Scientist: The target is an MmcQ/YjbR family DNA-binding protein from Mucilaginibacter: MPKTIITGKKVTDLETARKIVLAQPETEEFDHFGRPAFRIKKKRVFATLWPAENRMMVKLTPIDQSVFNSFDPAIFYPVQNKWGLDGATFVELSKVRLDMLEDVIHTAWETANTKPTKNKKL

The starting nanobody, numbered sequentially along its chain, is: QLQLVESGGGLVQAGGSLRLSCTASGSADAMGWFRQGPGKEREFVASINVGSGTTYYVDSVKGRFTISRDNAKNTLYLQMNSLKSEDTAVYYCAAVVWRPGRRSIHWGKGTRVTVSS

Predicted complex (target, then binder):
Amino acid sequence: MPKTIITGKKVTDLETARKIVLAQPETEEFDHFGRPAFRIKKKRVFATLWPAENRMMVKLTPIDQSVFNSFDPAIFYPVQNKWGLDGATFVELSKVRLDMLEDVIHTAWETANTKPTKNKKL
Amino acid sequence: QLQLVESGGGLVQAGGSLRLSCTASGSADAMGWFRQGPGKEREFVASINVGSGTTYYVDSVKGRFTISRDNAKNTLYLQMNSLKSEDTAVYYCAAVVWRPGRRSIHWGKGTRVTVSS
């Protein structure tokens, strides 16, 4: 009796996400309450991995969060708490295209690396 | 150079209605409305995915605002009903274009909505 047939889980995208995050300049990984987290050295966290759920969280501005969410909310959606109101955004790794994953990770890195930039009014 | 031109703002009493329009000079993958109230940061109001037609709303406007698009006229609409004083803001049309490497976001100049009690 095959008591434990373990089918492959969707974990290939976690390693891809990790590689893209660590390729960002001056980025280091650390443990944040049992989850891999990433920050710019001497600055703030911009991403965490959620291995059990096969997703990641990135910290975006609320405007950037809305932009990604408007593309596909099944892929990019706010964290369901106060952090989500401040721009914390889940990314569904099994669904996201590679180019969009690169974009959202770099966007989160830019947000953490630069002073807040206000959108200009025309 | 994608350009967005909003219209339809104005002064309205609480409980009233307004319809905002935004005409785009070119194609976008998603369009939406953001607003900026006095002394506040610009915030999301509603969006529509141009390809799928799927819409999204901030909770405070659900049931009162409806976003829609006329594909033939390349025009985005926001029907605002049951307006409240907290809806007072400059409303900005936005369009998102996905490009290899990076998306871009384009903004209109805004149209003012004032809701009086």

Colleague: All structures and outcomes here are computed predictions, untested by experiment.

Scientist: What is the expected effect of Val96→Gln + Arg103→Leu on binding?

Colleague: It is expected to diminish binding greatly. Both positions lie in the binder's CDR3 loop. Val96 rests against target Val67, while Arg103 forms a salt bridge with target Asp103 and a hydrogen bond with target Thr107. Leucine's side chain can make neither, and glutamine brings polarity to a hydrophobic contact. The mutant cannot be placed reliably, and either mutation could be responsible.

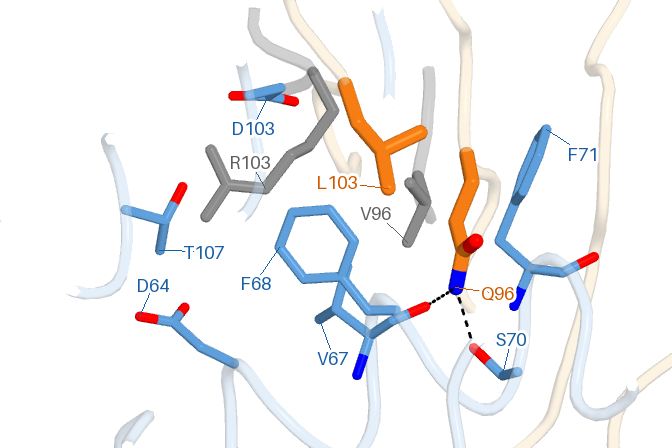
Val96→Gln + Arg103→Leu near target Val67, Asp103 and Thr107, with old side chains gray, new ones orange and target residues blue. Throughout, dashed lines are the polar contacts of just the one model drawn; only those that persist from model to model count as bonds in the text.

Scientist: Does Val96→Thr + Ile105→Leu make the starting binder less effective?

Colleague: Yes, it is predicted to be less effective. Both CDR3 positions still touch target Val67, but binder Arg42 loses contact with target Ile63. Threonine's hydroxyl may suit this hydrophobic spot poorly, though the pair doesn't isolate it.

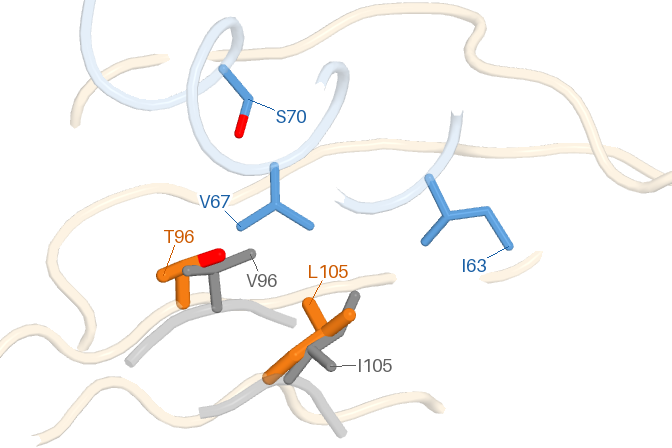
Val96→Thr + Ile105→Leu beside target Ile63, Val67 and Ser70.

Scientist: Is the binder worse than the parent sequence after Asn49→Asp + Gly101→Ser?

Colleague: Yes, modelled binding is much worse, with no dependable placement. Binder Asn49, in CDR2, hydrogen-bonds to the backbone of target Phe71, and aspartate lacks its amide donor. Binder Gly101 has no lasting target contact, but replacing it could restrict CDR3's shape.

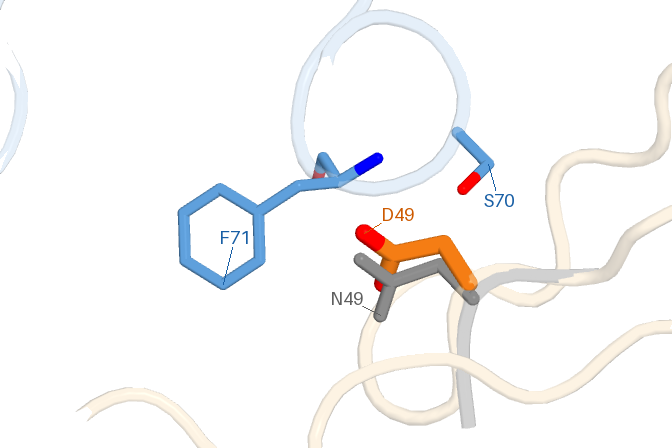
Asn49→Asp beside target Ser70 and Phe71.

Scientist: Can you tell me whether Ala28→Ser + Ile105→Leu improves or worsens binding?

Colleague: It improves predicted binding, and this mutant becomes the parent sequence. Binder position 28, in CDR1, makes no consistent target contact before or after, and Leu105 meets target Val67 as isoleucine does. The contacts don't explain the gain.

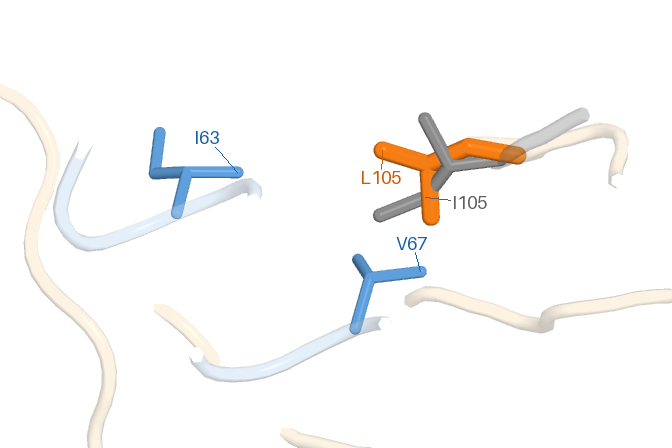
Ile105→Leu beside target Ile63 and Val67.

Scientist: True or false: Asn49→Gly + Arg102→Tyr makes a weaker binder.

Colleague: True, it is predicted to be far weaker, and its position on the target becomes uncertain. In the parent sequence, Asn49 hydrogen-bonds to the backbone of target Ser70 and Phe71, and Arg102 in CDR3 forms salt bridges with target Asp103 and Glu110. Glycine removes the amide and tyrosine the charge, so either loss could matter.

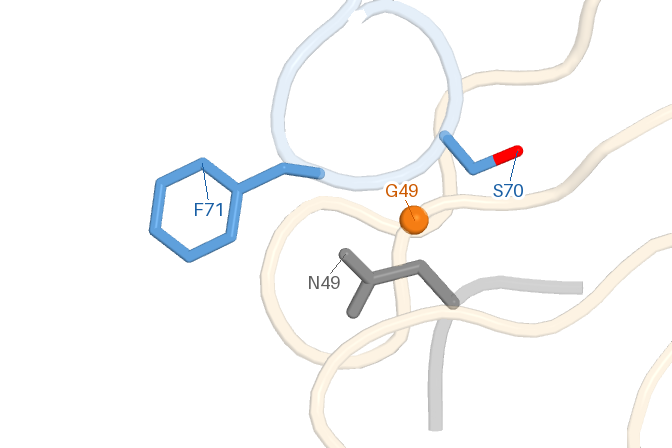
Asn49→Gly beside target Ser70 and Phe71.

Scientist: Does Ser47→Lys weaken or strengthen binding?

Colleague: It sharply weakens computed binding. Binder Ser47, just before CDR2, only grazes target Ser70, and the mutant has no convincing fit. There may be too little room for a long, charged side chain.

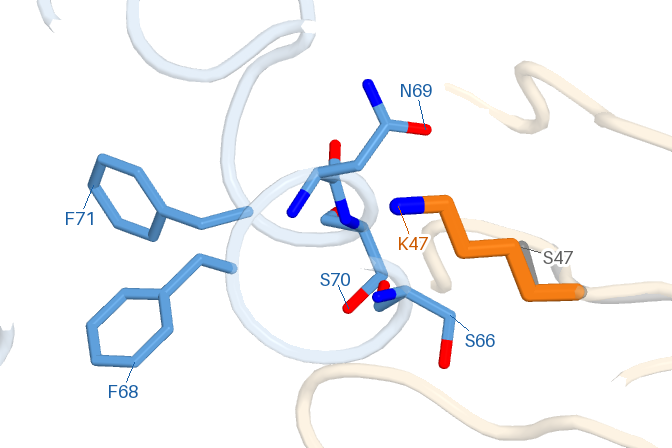
Ser47→Lys overlaid on the parent's pose, near target Ser66, Asn69 and Ser70.

Scientist: In short, what effect is expected from Arg103→His?

Colleague: It is expected to enhance binding, so His103 joins the parent sequence. The binder gives up arginine's salt bridges with target Asp64 and Asp103 and its hydrogen bond to target Thr107. Histidine keeps the packing against target Phe68 and Asp103 and the backbone hydrogen bond to that aspartate. It adds another hydrogen bond there and a contact with target Val67. A compact polar ring may suit this boundary between hydrophobic and acidic residues.

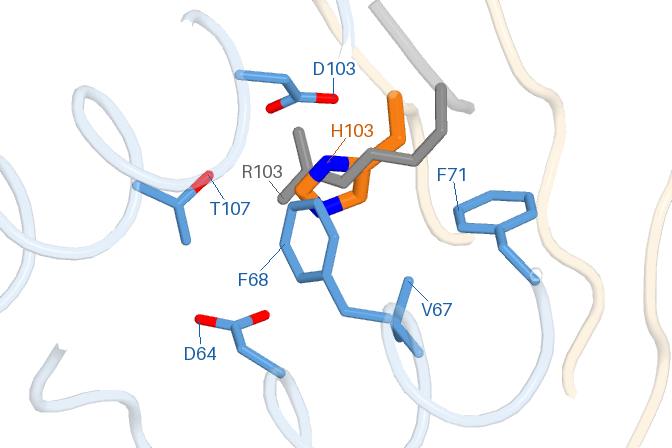
Arg103→His among target Asp64, Val67, Phe68, Asp103 and Thr107.

Scientist: Does Ser52→Gly render the binder less effective?

Colleague: Yes, far less effective in the prediction. Neither residue at this CDR2 position holds a target contact. Elsewhere, binder Tyr56 gains contact with target Ser70, but binder Asn49 loses its hydrogen bond to that serine's backbone, and binder His103 leaves target Val67. Glycine's flexibility may shift the fit indirectly.

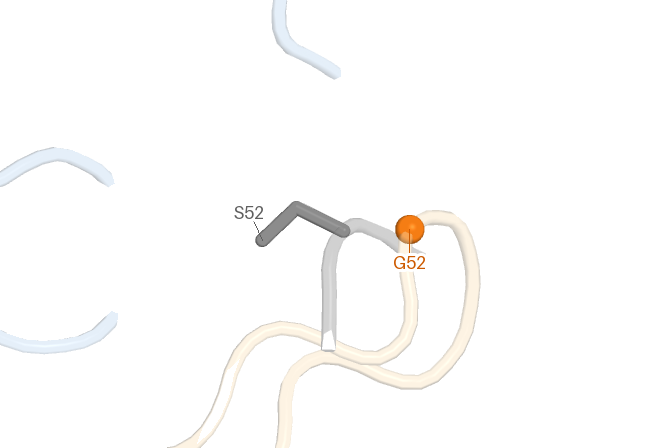
Ser52→Gly, with no target residue near enough to draw.

Scientist: Is Asp29→Leu + Arg102→His a worse binder than the parent sequence?

Colleague: Yes, it is predicted to bind much worse, without a trustworthy arrangement on the target. Binder Asp29, in CDR1, has no regular target contact, and Arg102 now only brushes target Asp103, His106 and Glu110. Such light contacts don't account for the drop.

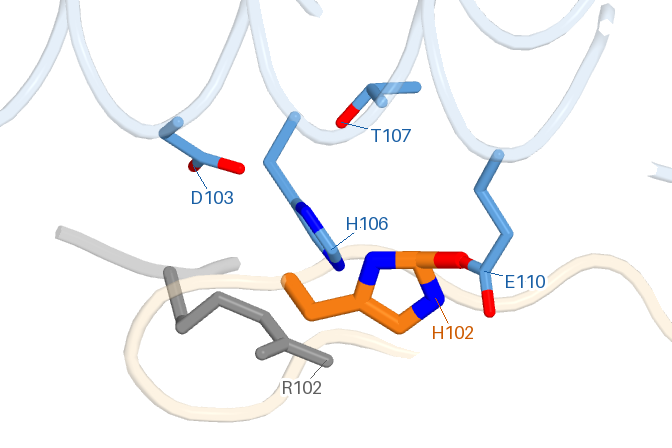
Arg102→His near target Asp103, His106 and Glu110.

Scientist: Does Asp29→Leu alone improve or worsen binding?

Colleague: It greatly worsens modelled binding, again leaving the placement unresolved, so it could explain the previous mutant by itself. Since Asp29 has no stable partner on the target, it may instead support the loop's shape or favor a solvent-exposed position.

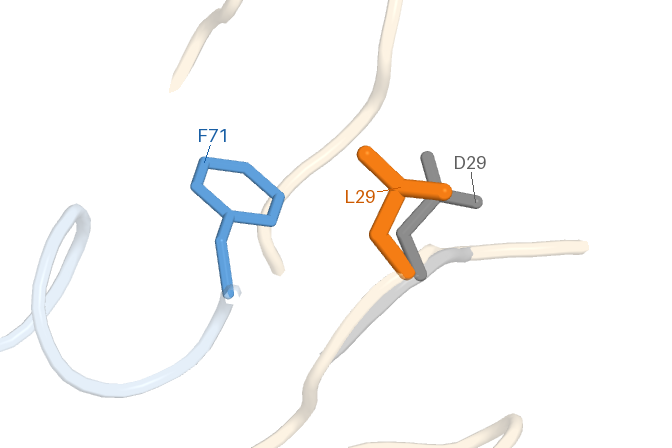
Asp29→Leu overlaid on the parent's pose, near target Phe71.

Scientist: True or false: Asp29→Leu + Arg102→Thr weakens the binder.

Colleague: True, expected binding is far weaker, with no reliable complex. Threonine, replacing an arginine at the edge of the interface, doesn't rescue Leu29. Because that mutation is so damaging alone, this says little about binder position 102.

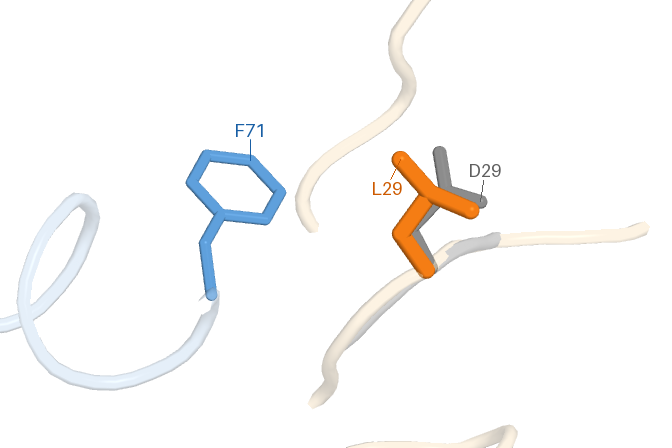
Asp29→Leu from the double mutant, overlaid on the parent's pose near target Phe71.

Scientist: Does Trp98→Asn + Leu105→Tyr weaken or strengthen binding?

Colleague: It weakens predicted binding severely, and no clear pose emerges. Binder Trp98, in CDR3, lies against target Phe71 and Met100, and Leu105 against target Val67. Asparagine removes a broad hydrophobic surface, while tyrosine adds bulk and a hydroxyl. Either could disrupt the packing.

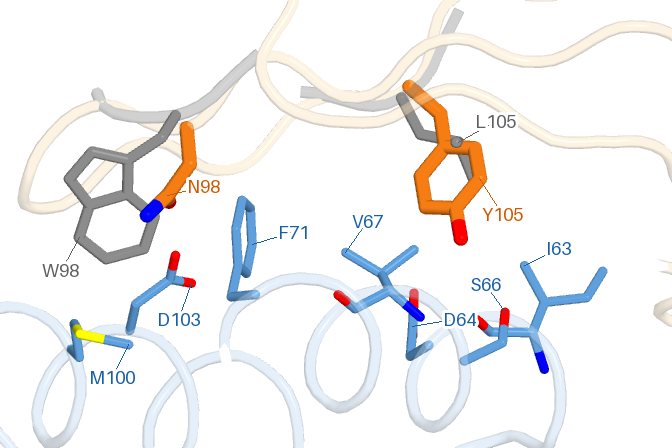
Trp98→Asn + Leu105→Tyr overlaid on the parent's pose, near target Val67, Phe71 and Met100.

Scientist: What is the expected effect of Val96→His + Leu105→Trp?

Colleague: It is expected to diminish binding greatly. Binder Val96 and Leu105 share target Val67 as a partner, and two larger rings may overcrowd it. The mutant's placement is too uncertain to confirm that.

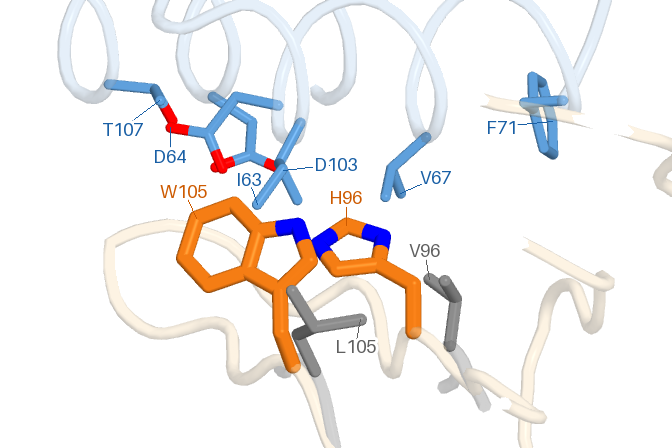
Val96→His + Leu105→Trp near target Ile63, Val67 and Phe71.

Scientist: Does Pro100→Lys + His103→Leu leave the binder less effective?

Colleague: Yes, it is modelled as less effective. Binder Pro100's faint contact with target Asp99 disappears. Leu103 packs against target Val67, Phe68 and Phe71 and keeps the backbone hydrogen bond to target Asp103, but loses the side-chain one. New contacts from binder Asp29, Ala30 and Arg102 don't compensate. The cost may lie in that missing bond or in losing proline's rigidity.

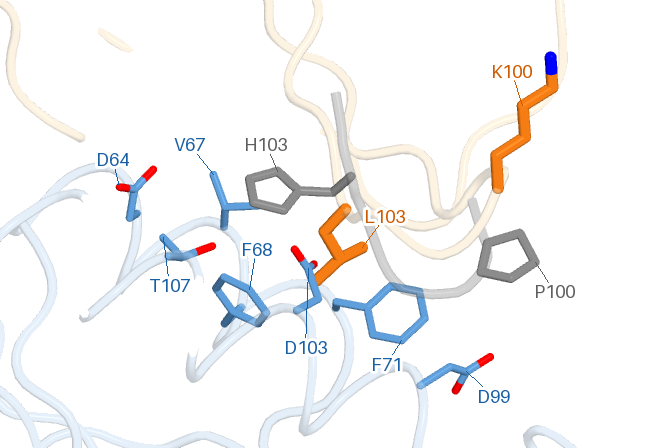
Pro100→Lys + His103→Leu near target Phe68, Asp99 and Asp103.

Scientist: Is the binder worse than the parent sequence after Leu105→Ile?

Colleague: No, predicted binding is about the same, and Leu105 stays. Both isomers contact target Val67. This hints that Ser28 contributes to the earlier gain and Thr96 to the earlier loss, although those mutants have arginine at binder position 103.

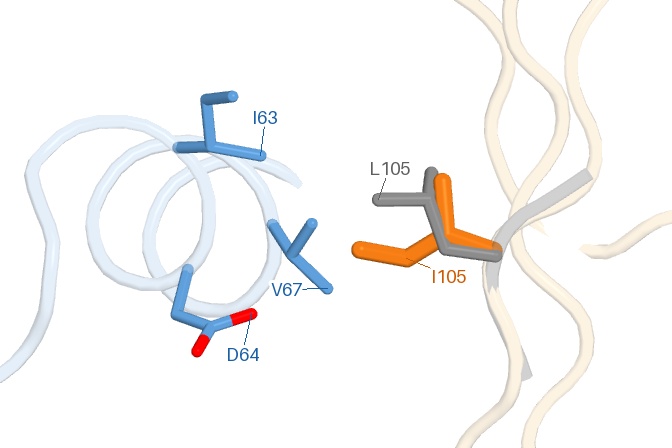
Leu105→Ile beside target Ile63, Asp64 and Val67.

Scientist: Can you tell me whether His103→Lys improves or worsens binding?

Colleague: It worsens computed binding drastically, leaving no credible pose. Lysine could in principle pair with target Asp103, but it lacks the flat, hydrogen-bonding group found in both histidine and arginine, which each also pack against target Phe68. Positive charge alone seems insufficient.

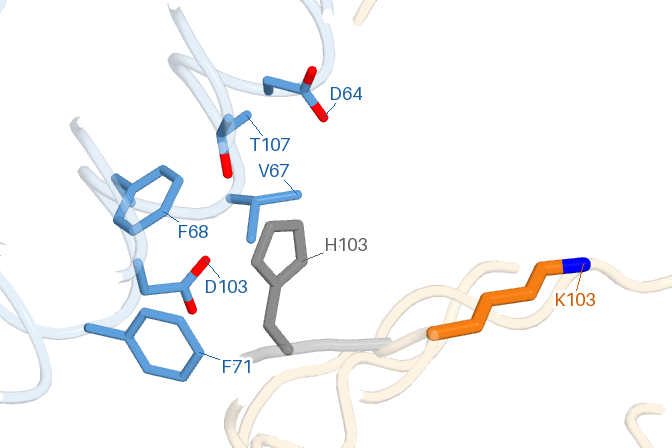
His103→Lys overlaid on the parent's pose, near target Val67, Phe68 and Asp103.

Scientist: Which design comes out best overall?

Colleague: The one carrying Ala28→Ser + Arg103→His + Ile105→Leu. It is predicted to bind far better than the start, with moderate confidence in its interface: QLQLVESGGGLVQAGGSLRLSCTASGSSDAMGWFRQGPGKEREFVASINVGSGTTYYVDSVKGRFTISRDNAKNTLYLQMNSLKSEDTAVYYCAAVVWRPGRHSLHWGKGTRVTVSS

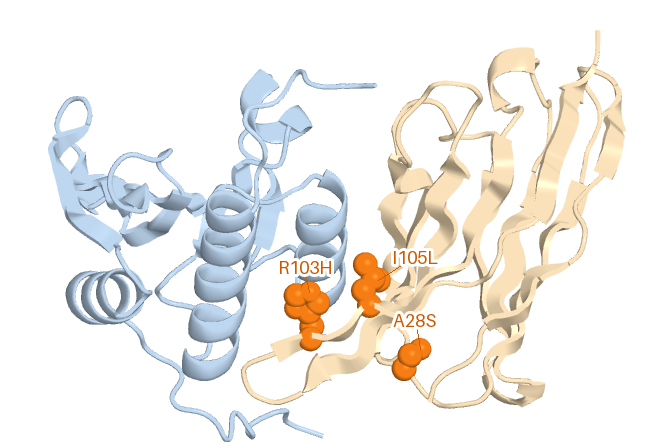
The final complex, with the target pale blue, the binder pale orange and the mutated side chains as orange spheres.

Scientist: What does this target want from a binder?

Colleague: The predictions favor hydrophobic cover for its helical surface. Binder Phe34 and Trp107 meet target Ile63, binder Phe44 meets target Ser66, and binder Trp98 spans target Phe71 and Met100, though none of these aromatics is changed alone. Around target Val67, modest aliphatic side chains fare best: valine at binder position 96, and leucine or isoleucine at 105.

For polar contacts, the predictions favor binder His103, which both packs and hydrogen-bonds to target Asp103, and binder Asn49, whose amide reaches the backbone of target Ser70. They disfavor lysine at binder position 47 or 103 and, judging only from paired mutations, polar or bulky replacements around target Val67. They also favor keeping binder Asp29, Ser52 and probably Ser28, even though these make no sustained contact with the target.